# Mutating a helical minibinder against an ArsR-type protein

The starting design was an 85-residue, three-helix minibinder that laid its second and third helices against a largely helical face of the target, an HTH arsR-type domain-containing protein from the Bacteroidota/Chlorobiota group.

Target sequence: MTDRRHSHRREIASARATLADDGLVTDMAETFKVLSDPTRLKIVIALAQHELCTYDIAQVIGSSESVVSHQLRLLKALRLVRQRKEGKLVFTMLDDEHIDDLLRMARRHCEESEA

Starting design: SDARFDEARRLLARQEKLDDDGRSDLLELLPDLLRIRDEGARRGGSLSPAERADVRAAEKLFDDGLDILERHNARRQRRRRAAAA

A model of the two together, with the target as the first chain:
């Protein structure tokens, strides 16, 4: 019996090529793990609507400014948000449109599964 | 718990100057979280419920950030070993 698994081997090779960048997979996993935290997820969902100062974020999610400030520093370190200073206020926004797209797709998926 | 925080202090004390990746932001954040934890431990029972919640949040955030930093350090060490081979 000749080995007829060459198309199976091509499919495996194709899948392996998709995973060749192990650093990328690790970075993606870290992003999902960070976003799975309820407090951080609430923060990034709120920021998808408008940029907000730290005090306003704290009001929206019902946490102290201290907690929010430190959460934002972690999110900034992972490039999920970026910040600008205006006087003594720090405004936070999503880092780019890709984070917003990710959140929108996740929301759509969850909403459609209820239909 | 206390042992993990003591080990983290020694690790952070030995950290070198960093580049502009997210690693440098973590290295600035983690000591601040340690200060919050240390203050909470020092005050103990005199913390209000809201202050206690802040300390617990800081401890959780520290664990998350340290895990990310340790993962990044392990990646860098593997790359250095591969490049040297």
């Amino acid at each position: 019996m000749t080995d007829r698994r060459h198309s199976h081997r091509r499919e495996i090779a194709s899948a392996r090529a998709t995973l060749a960048d192990d650093g990328l997979v690790t970075d993606m996993a870290e992003t999902f793990k960070v976003l799975s935290d309820p407090t951080r997820l609430k923060i990034v969902i709120a920021l998808a609507q408008h940029e907000l100062c730290t005090y306003d974020i704290a009001q929206v999610i019902g946490s102290s400014e201290s907690v929010v400030s430190h959460q934002l520093r972690l999110l900034k370190a992972l490039r999920l948000v970026r910040q600008r200073k205006e006087g003594k206020l720090v405004f936070t926004m999503l880092d780019d449109e890709h984070i917003d797209d990710l959140l929108r797709m996740a929301r759509r998926h969850c909403e459609e599964s209820e239909a | 718990s206390d042992a993990r925080f003591d080990e983290a202090r020694r690790l952070l004390a030995r950290q070198e100057k960093l580049d502009d990746d997210g690693r440098s932001d973590l290295l600035e954040l983690l000591p601040d979280l340690l200060r919050i934890r240390d203050e909470g431990a020092r005050r103990g029972g005199s913390l209000s419920p809201a202050e206690r919640a802040d300390v617990r949040a800081a401890e959780k955030l520290f664990d998350d950030g340290l895990d990310i930093l340790e993962r990044h350090n392990a990646r860098r060490q593997r790359r250095r070993r591969a490049a040297a081979a």

Binder Leu26, Leu29, Leu33 and Leu61 covered a strip including target His70, Leu74 and Ala77, flanked by salt bridges. All structures were predicted, and every effect rests on a computed assessment of the interface, not a measurement.

Each mutant was made from the template, the best design at that point. Residues are the binder's unless assigned to the target.

## Asp32→Gln, Asp54→Glu and Ile68→Gln

Asp32 paired with target Arg73, Asp54 met target Ser64 and Val67, and Ile68 rested against target Leu78. This mutant was predicted to be less able to bind. It had no reliable placement on the target, and the loss could not be pinned on one mutation.

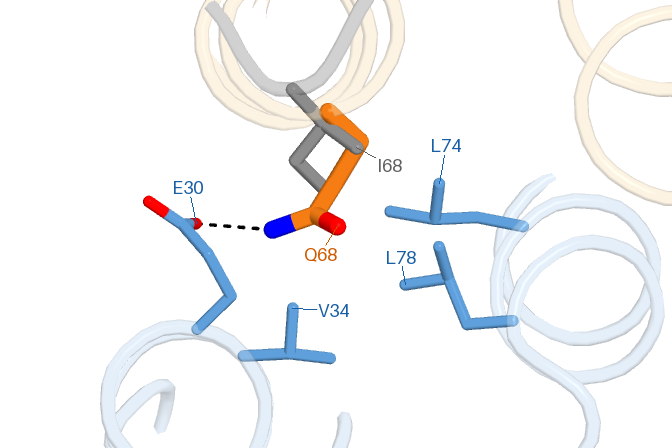
Ile68→Gln, with the old side chain gray, the new one orange, and target Glu30, Val34, Leu74 and Leu78 blue. Throughout, dashed lines are the polar contacts of just the one model drawn; the text follows the consensus of the predictions, so the two can differ.

## Leu12→Val, Asp21→Glu and Asp38→Arg

Asp21 in helix 2 grazed target Arg79, while Leu12 and Asp38 had no lasting target contact. Together the mutations improved modelled binding, and the mutant became the template. Glu21 formed a salt bridge with target Arg79, plausibly through its longer reach, though the other two mutations may also have contributed.

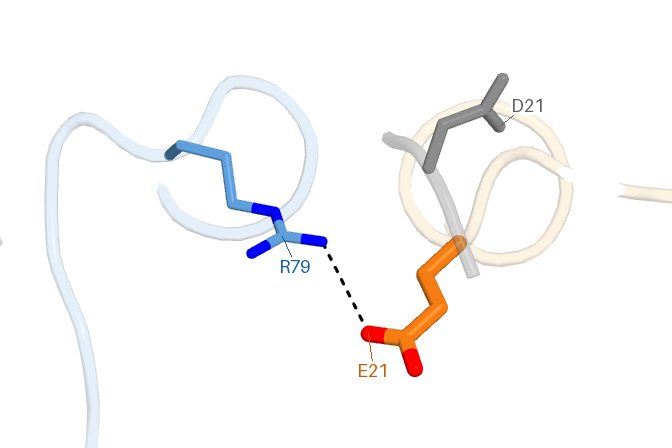
Asp21→Glu beside target Arg79.

## Leu33→Met and Arg71→Ala

Leu33 lay against target His70, and Arg71 paired with target Glu30 near target Lys33. The mutations were expected to lower affinity. Met33 kept its contact, but Ala71 made none, and Leu29 left target Arg73 and Leu74. These losses may have outweighed new salt bridges elsewhere.

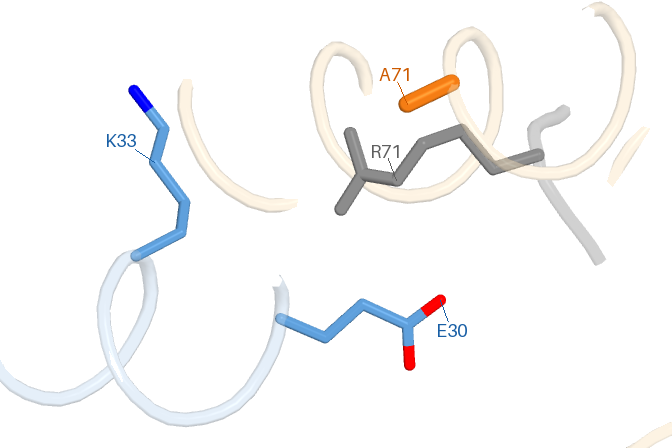
Arg71→Ala with target Glu30 and Lys33.

## Asn73→Glu

Asn73 in helix 3 had no regular partner on the target. The mutant was predicted to be better able to bind and was carried forward. Glu73 found no partner either. Elsewhere, Glu21 and Asp25 gained salt bridges to target Lys76, while Asp32 lost its bridge to target Arg73, so the benefit was presumably indirect.

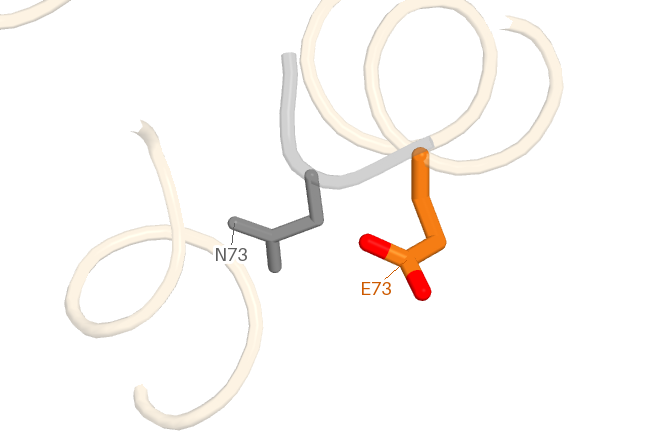
Asn73→Glu, with no target residue near enough to draw.

## Asp54→Glu

Asp54 in helix 3 hydrogen-bonded to target Ser64 and leaned on target Val67. Lengthening it left modelled binding about the same, and the template kept aspartate. Glu54 still touched the valine and bonded to target Ser66 instead, suggesting that either serine could satisfy a carboxylate.

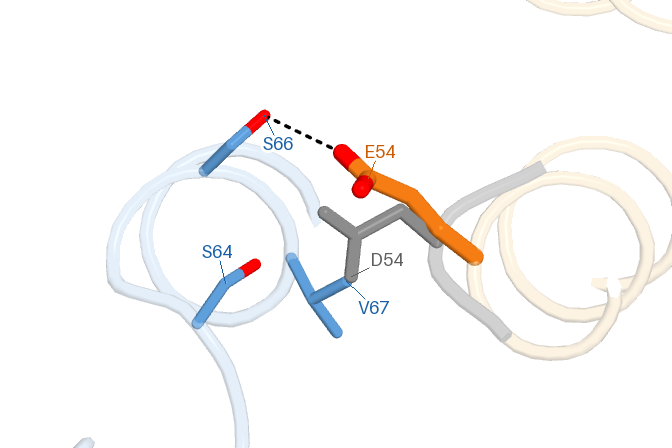
Asp54→Glu with target Ser64, Ser66 and Val67.

## Asp54→Trp and His72→Lys

Asp54 bonded to target Ser64, and His72, further along helix 3, to target Glu30. The pair of mutations was expected to lower affinity sharply. No dependable binding arrangement emerged. A bulky indole may have suited the serine site poorly, but its effect was not separated from that of Lys72.

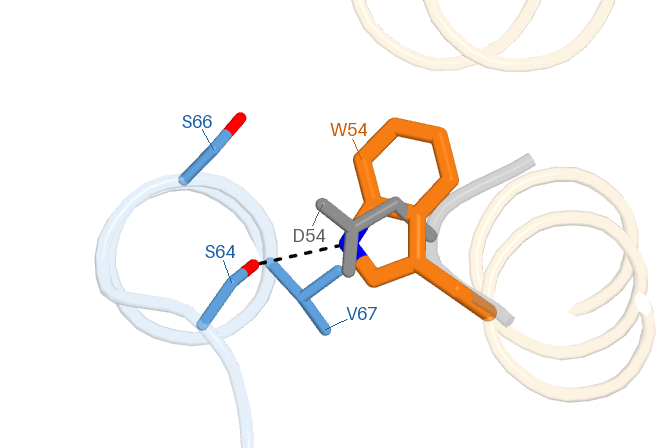
Asp54→Trp with target Ser64, Ser66 and Val67.

## Leu26→Phe, Asp32→Glu and Arg75→Trp

Leu26 touched target Leu74 and Ala77, Asp32 touched target His70, and Arg75 paired with target Asp22 while lying on target Thr26. The mutant was predicted to be far less able to bind. Phe26 and Glu32 kept the old partners, whereas Trp75 lay against target Asp22 and Gly23 without a salt bridge. Lost charge or added bulk could have been responsible.

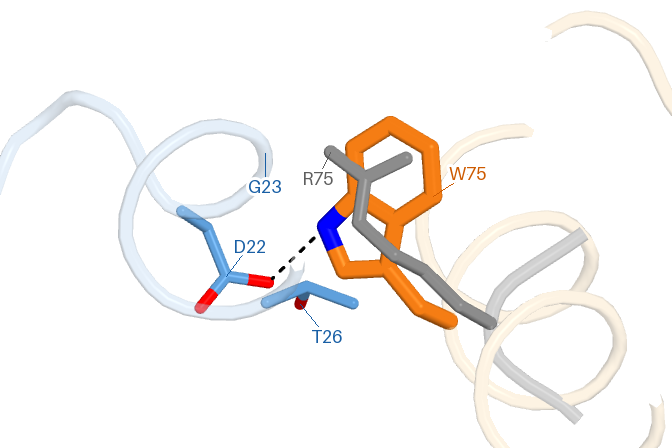
Arg75→Trp with target Asp22, Gly23 and Thr26.

## Leu26→Thr

Leu26 in helix 2 spanned target Leu74 and Ala77. Threonine there greatly worsened computed binding. It reached only the alanine, and salt bridges from Asp19 and Glu21 disappeared, although helix 3 gained contacts. A short, polar side chain probably covered this nonpolar patch too poorly.

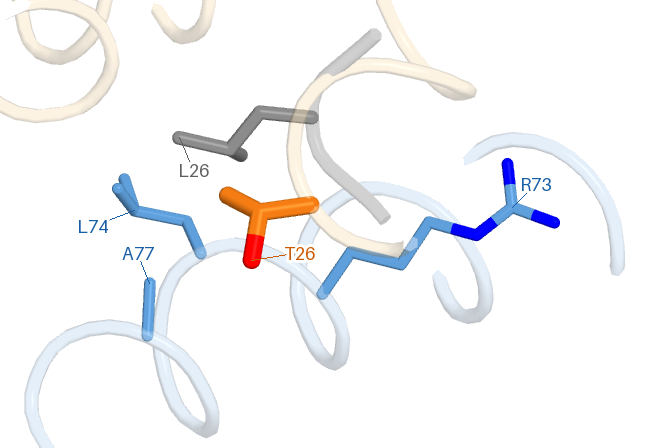
Leu26→Thr with target Arg73, Leu74 and Ala77.

## Lys17→Asn, Asp32→Gln and Arg75→Tyr

Loop residue Lys17 paired with target Asp27, Asp32 touched target His70, and Arg75 paired with target Asp22. The mutations were expected to reduce affinity. Asn17 hydrogen-bonded to target Thr31 and the target Asp27 backbone, Gln32 bonded to target Arg73, and Tyr75 touched target Gly23. These neutral contacts apparently did not make up for the lost charge pairs.

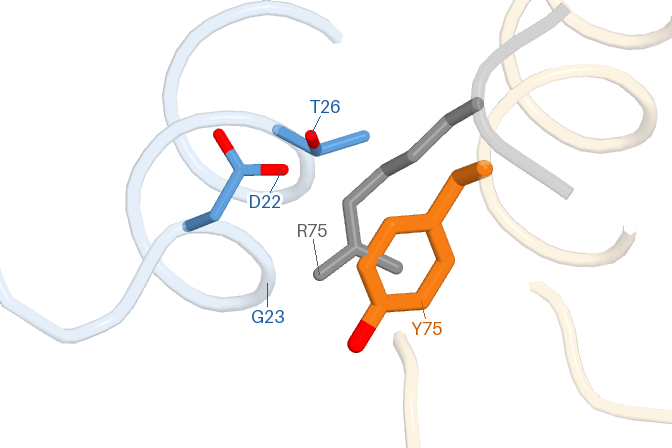
Arg75→Tyr with target Asp22, Gly23 and Thr26.

## Asp25→Tyr and Asp64→Tyr

Asp25 formed a salt bridge with target Lys76, as Asp64 did with target Lys33 and Arg40. The mutant was predicted to bind far less well. Its position on the target was uncertain, but exchanging two paired acids for large neutral rings was a likely cause.

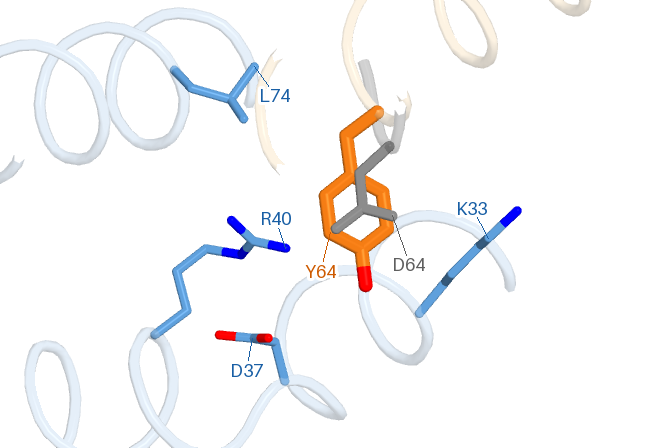
Asp64→Tyr with target Lys33, Asp37, Arg40 and Leu74.

## Leu29→Glu, Ile36→Glu and Arg75→Lys

Leu29 lay against target His70 and Arg73, Ile36 brushed the same histidine, and Arg75 paired with target Asp22. The combination made modelled binding much worse and gave no trustworthy complex. Since lysine preserved the positive charge, suspicion fell more on the acids replacing nonpolar residues.

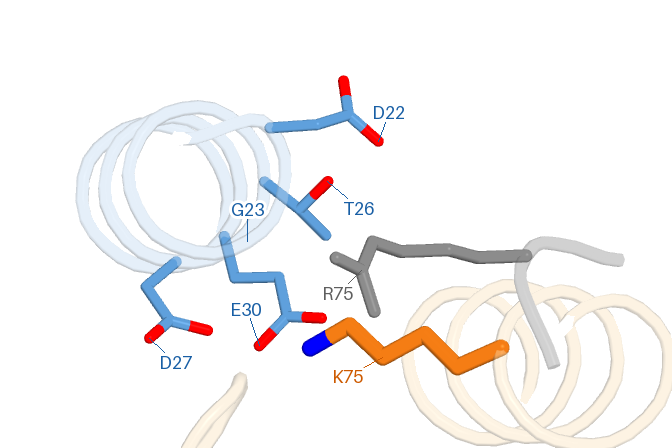
Arg75→Lys laid onto the template's pose, with target Asp22, Gly23, Thr26, Asp27 and Glu30.

## Asp32→Ala, Leu61→Trp and Asp64→Pro

Asp32 touched target His70, Leu61 nestled among target His70, Gln71 and Leu74, and Asp64 bridged target Lys33 and Arg40. Expected affinity fell steeply, and the binder could not be placed with confidence. Tryptophan may have crowded the interface, while proline removed a charge and could have distorted helix 3.

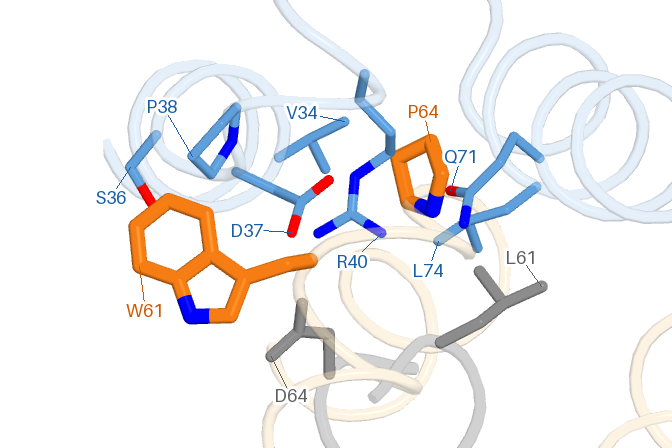
Asp64→Pro and Leu61→Trp laid onto the template's pose, with target residues including Asp37, Arg40, Gln71 and Leu74.

## Asp54→Leu

Asp54 combined a hydrogen bond to target Ser64 with contact to target Val67. The leucine mutant was predicted to be much less able to bind. Leu54 rested on target Ser66 and Val67 without hydrogen bonding, which suggested that packing alone was insufficient here.

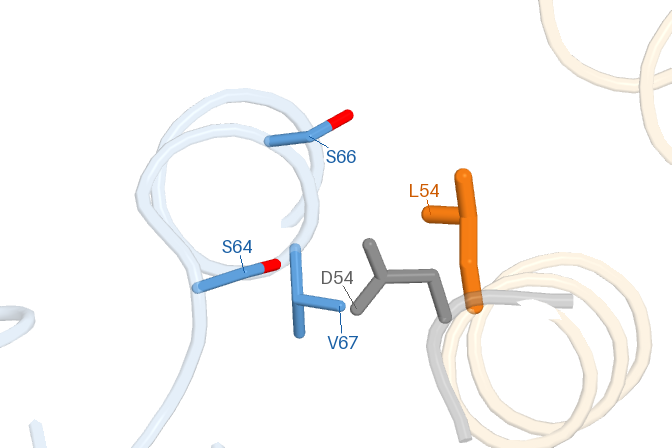
Asp54→Leu with target Ser64, Ser66 and Val67.

## Asp64→Ser

Asp64 paired with target Lys33 and Arg40, close to the like charge of target Asp37. Serine greatly worsened computed binding. It offered only a hydrogen bond to the arginine, so the salt bridges seemed to have been worth more than any relief from repulsion.

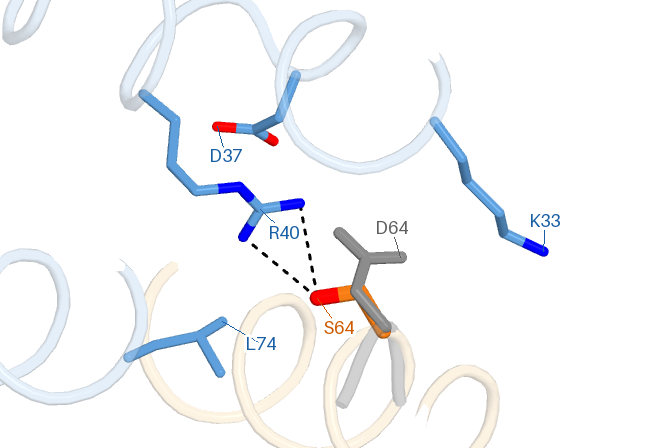
Asp64→Ser with target Lys33, Asp37, Arg40 and Leu74.

## Asp54→Tyr

Asp54 reached a target loop at Ser64 and the adjoining target helix at Val67. Tyrosine was expected to lower affinity severely. No convincing complex was found, and the ring was probably too large to put its hydroxyl where the carboxylate had bonded.

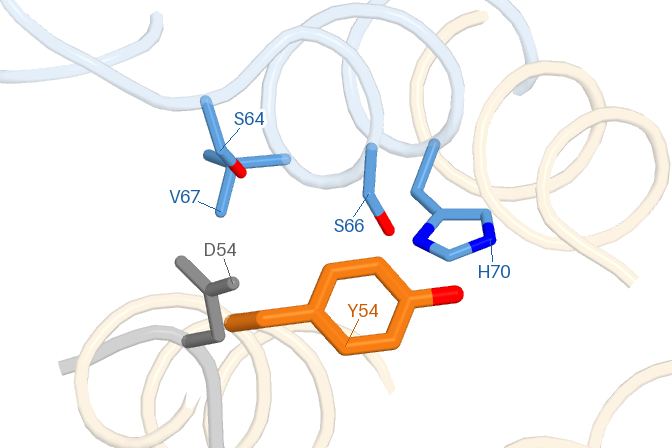
Asp54→Tyr laid onto the template's pose, with target Ser64, Ser66, Val67 and His70.

## Leu29→Arg and Arg75→Leu

Leu29 sat against target His70 and Arg73, and Arg75 met target Asp22 and Thr26. The mutant was predicted to bind far more weakly, and its placement was unresolved. Arg29 may have repelled target Arg73, and Leu75 could not form a salt bridge, but neither was tested alone.

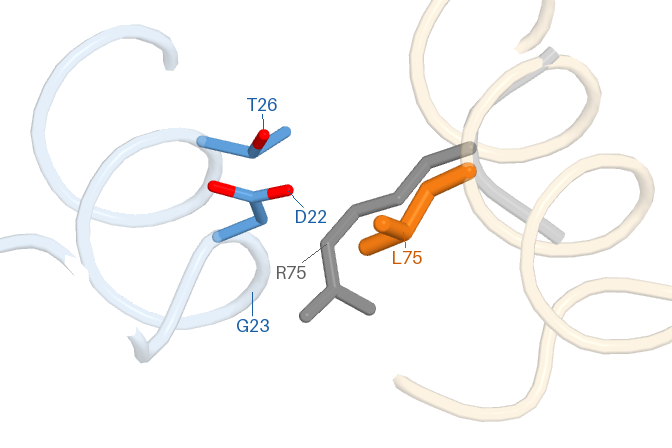
Arg75→Leu with target Asp22, Gly23 and Thr26.

## Leu34→Arg

Leu34 in helix 2 made no persistent contact with the target. Arginine improved modelled binding and joined the template. Arg34 also stayed out of contact, while Asp25 gained a backbone hydrogen bond with target Arg73 and Ile68 settled against target Leu78. The contacts did not reveal how the mutation helped.

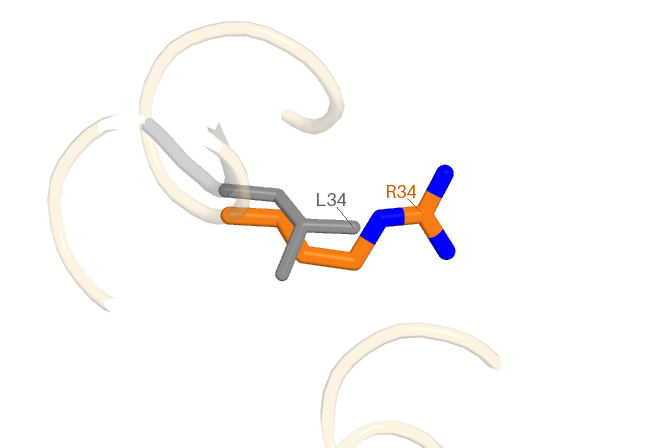
Leu34→Arg, with no target residue near enough to draw.

## Gln15→Ser and Gly65→Ile

Neither Gln15, in a loop, nor Gly65, in helix 3, consistently touched the target. The mutations were expected to raise affinity, and both were kept. Ser15 remained without a partner, but Ile65 reached target Leu74, joining Leu26 and Leu61 there. Added nonpolar packing and a steadier helix were plausible reasons, although Ile65 was not tested separately.

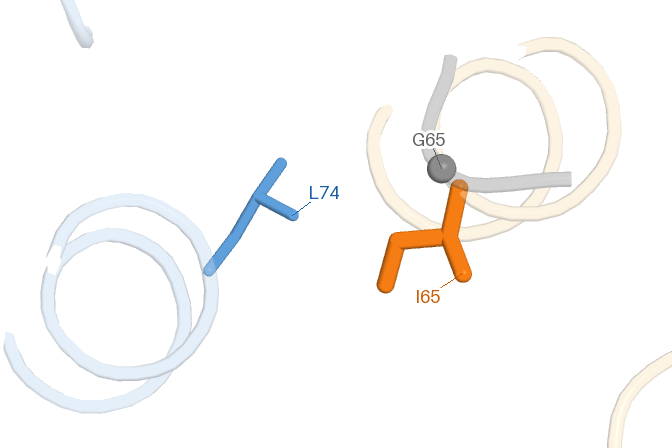
Gly65→Ile beside target Leu74.

## The resulting design and the target's preferences

The best design carried Leu12→Val, Gln15→Ser, Asp21→Glu, Leu34→Arg, Asp38→Arg, Gly65→Ile and Asn73→Glu. It was predicted to bind far better than the starting design, through a confidently modelled interface.

Final sequence: SDARFDEARRLVARSEKLDDEGRSDLLELLPDLRRIRREGARRGGSLSPAERADVRAAEKLFDDILDILERHEARRQRRRRAAAA

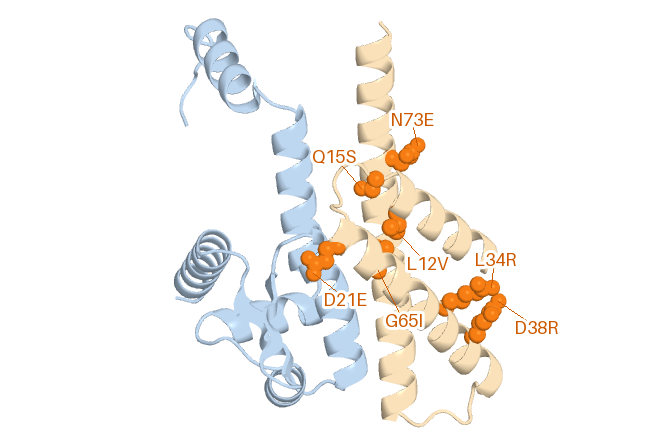
The final complex, with the target pale blue, the binder pale orange and side chains that differ from the start as orange spheres.

The predictions favored an aliphatic center, with Leu26, Leu29, Leu33, Leu61 and Ile65 covering the target helix from His70 to Ala77. Beside it they favored acids at position 54, where aspartate or glutamate could bond to a target serine, and at 64, facing target Arg40. Single mutations supported positions 26, 54 and 64 most directly.

At the rim, the favored design matched charges: Glu21 and Asp25 faced target Lys76, while Lys17, Arg75 and Arg78 faced the target's acidic Asp22, Asp27 and Glu30. Arg34 and Glu73 improved predicted binding without steady contact, so positions outside the interface also mattered.

The predictions argued against a small polar residue at 26, a nonpolar or aromatic one at 54, and loss of the acid at 64. Less certainly, because the mutations came in groups, they also disfavored a charge at 29, extra bulk at 61 and replacing the arginine at 75.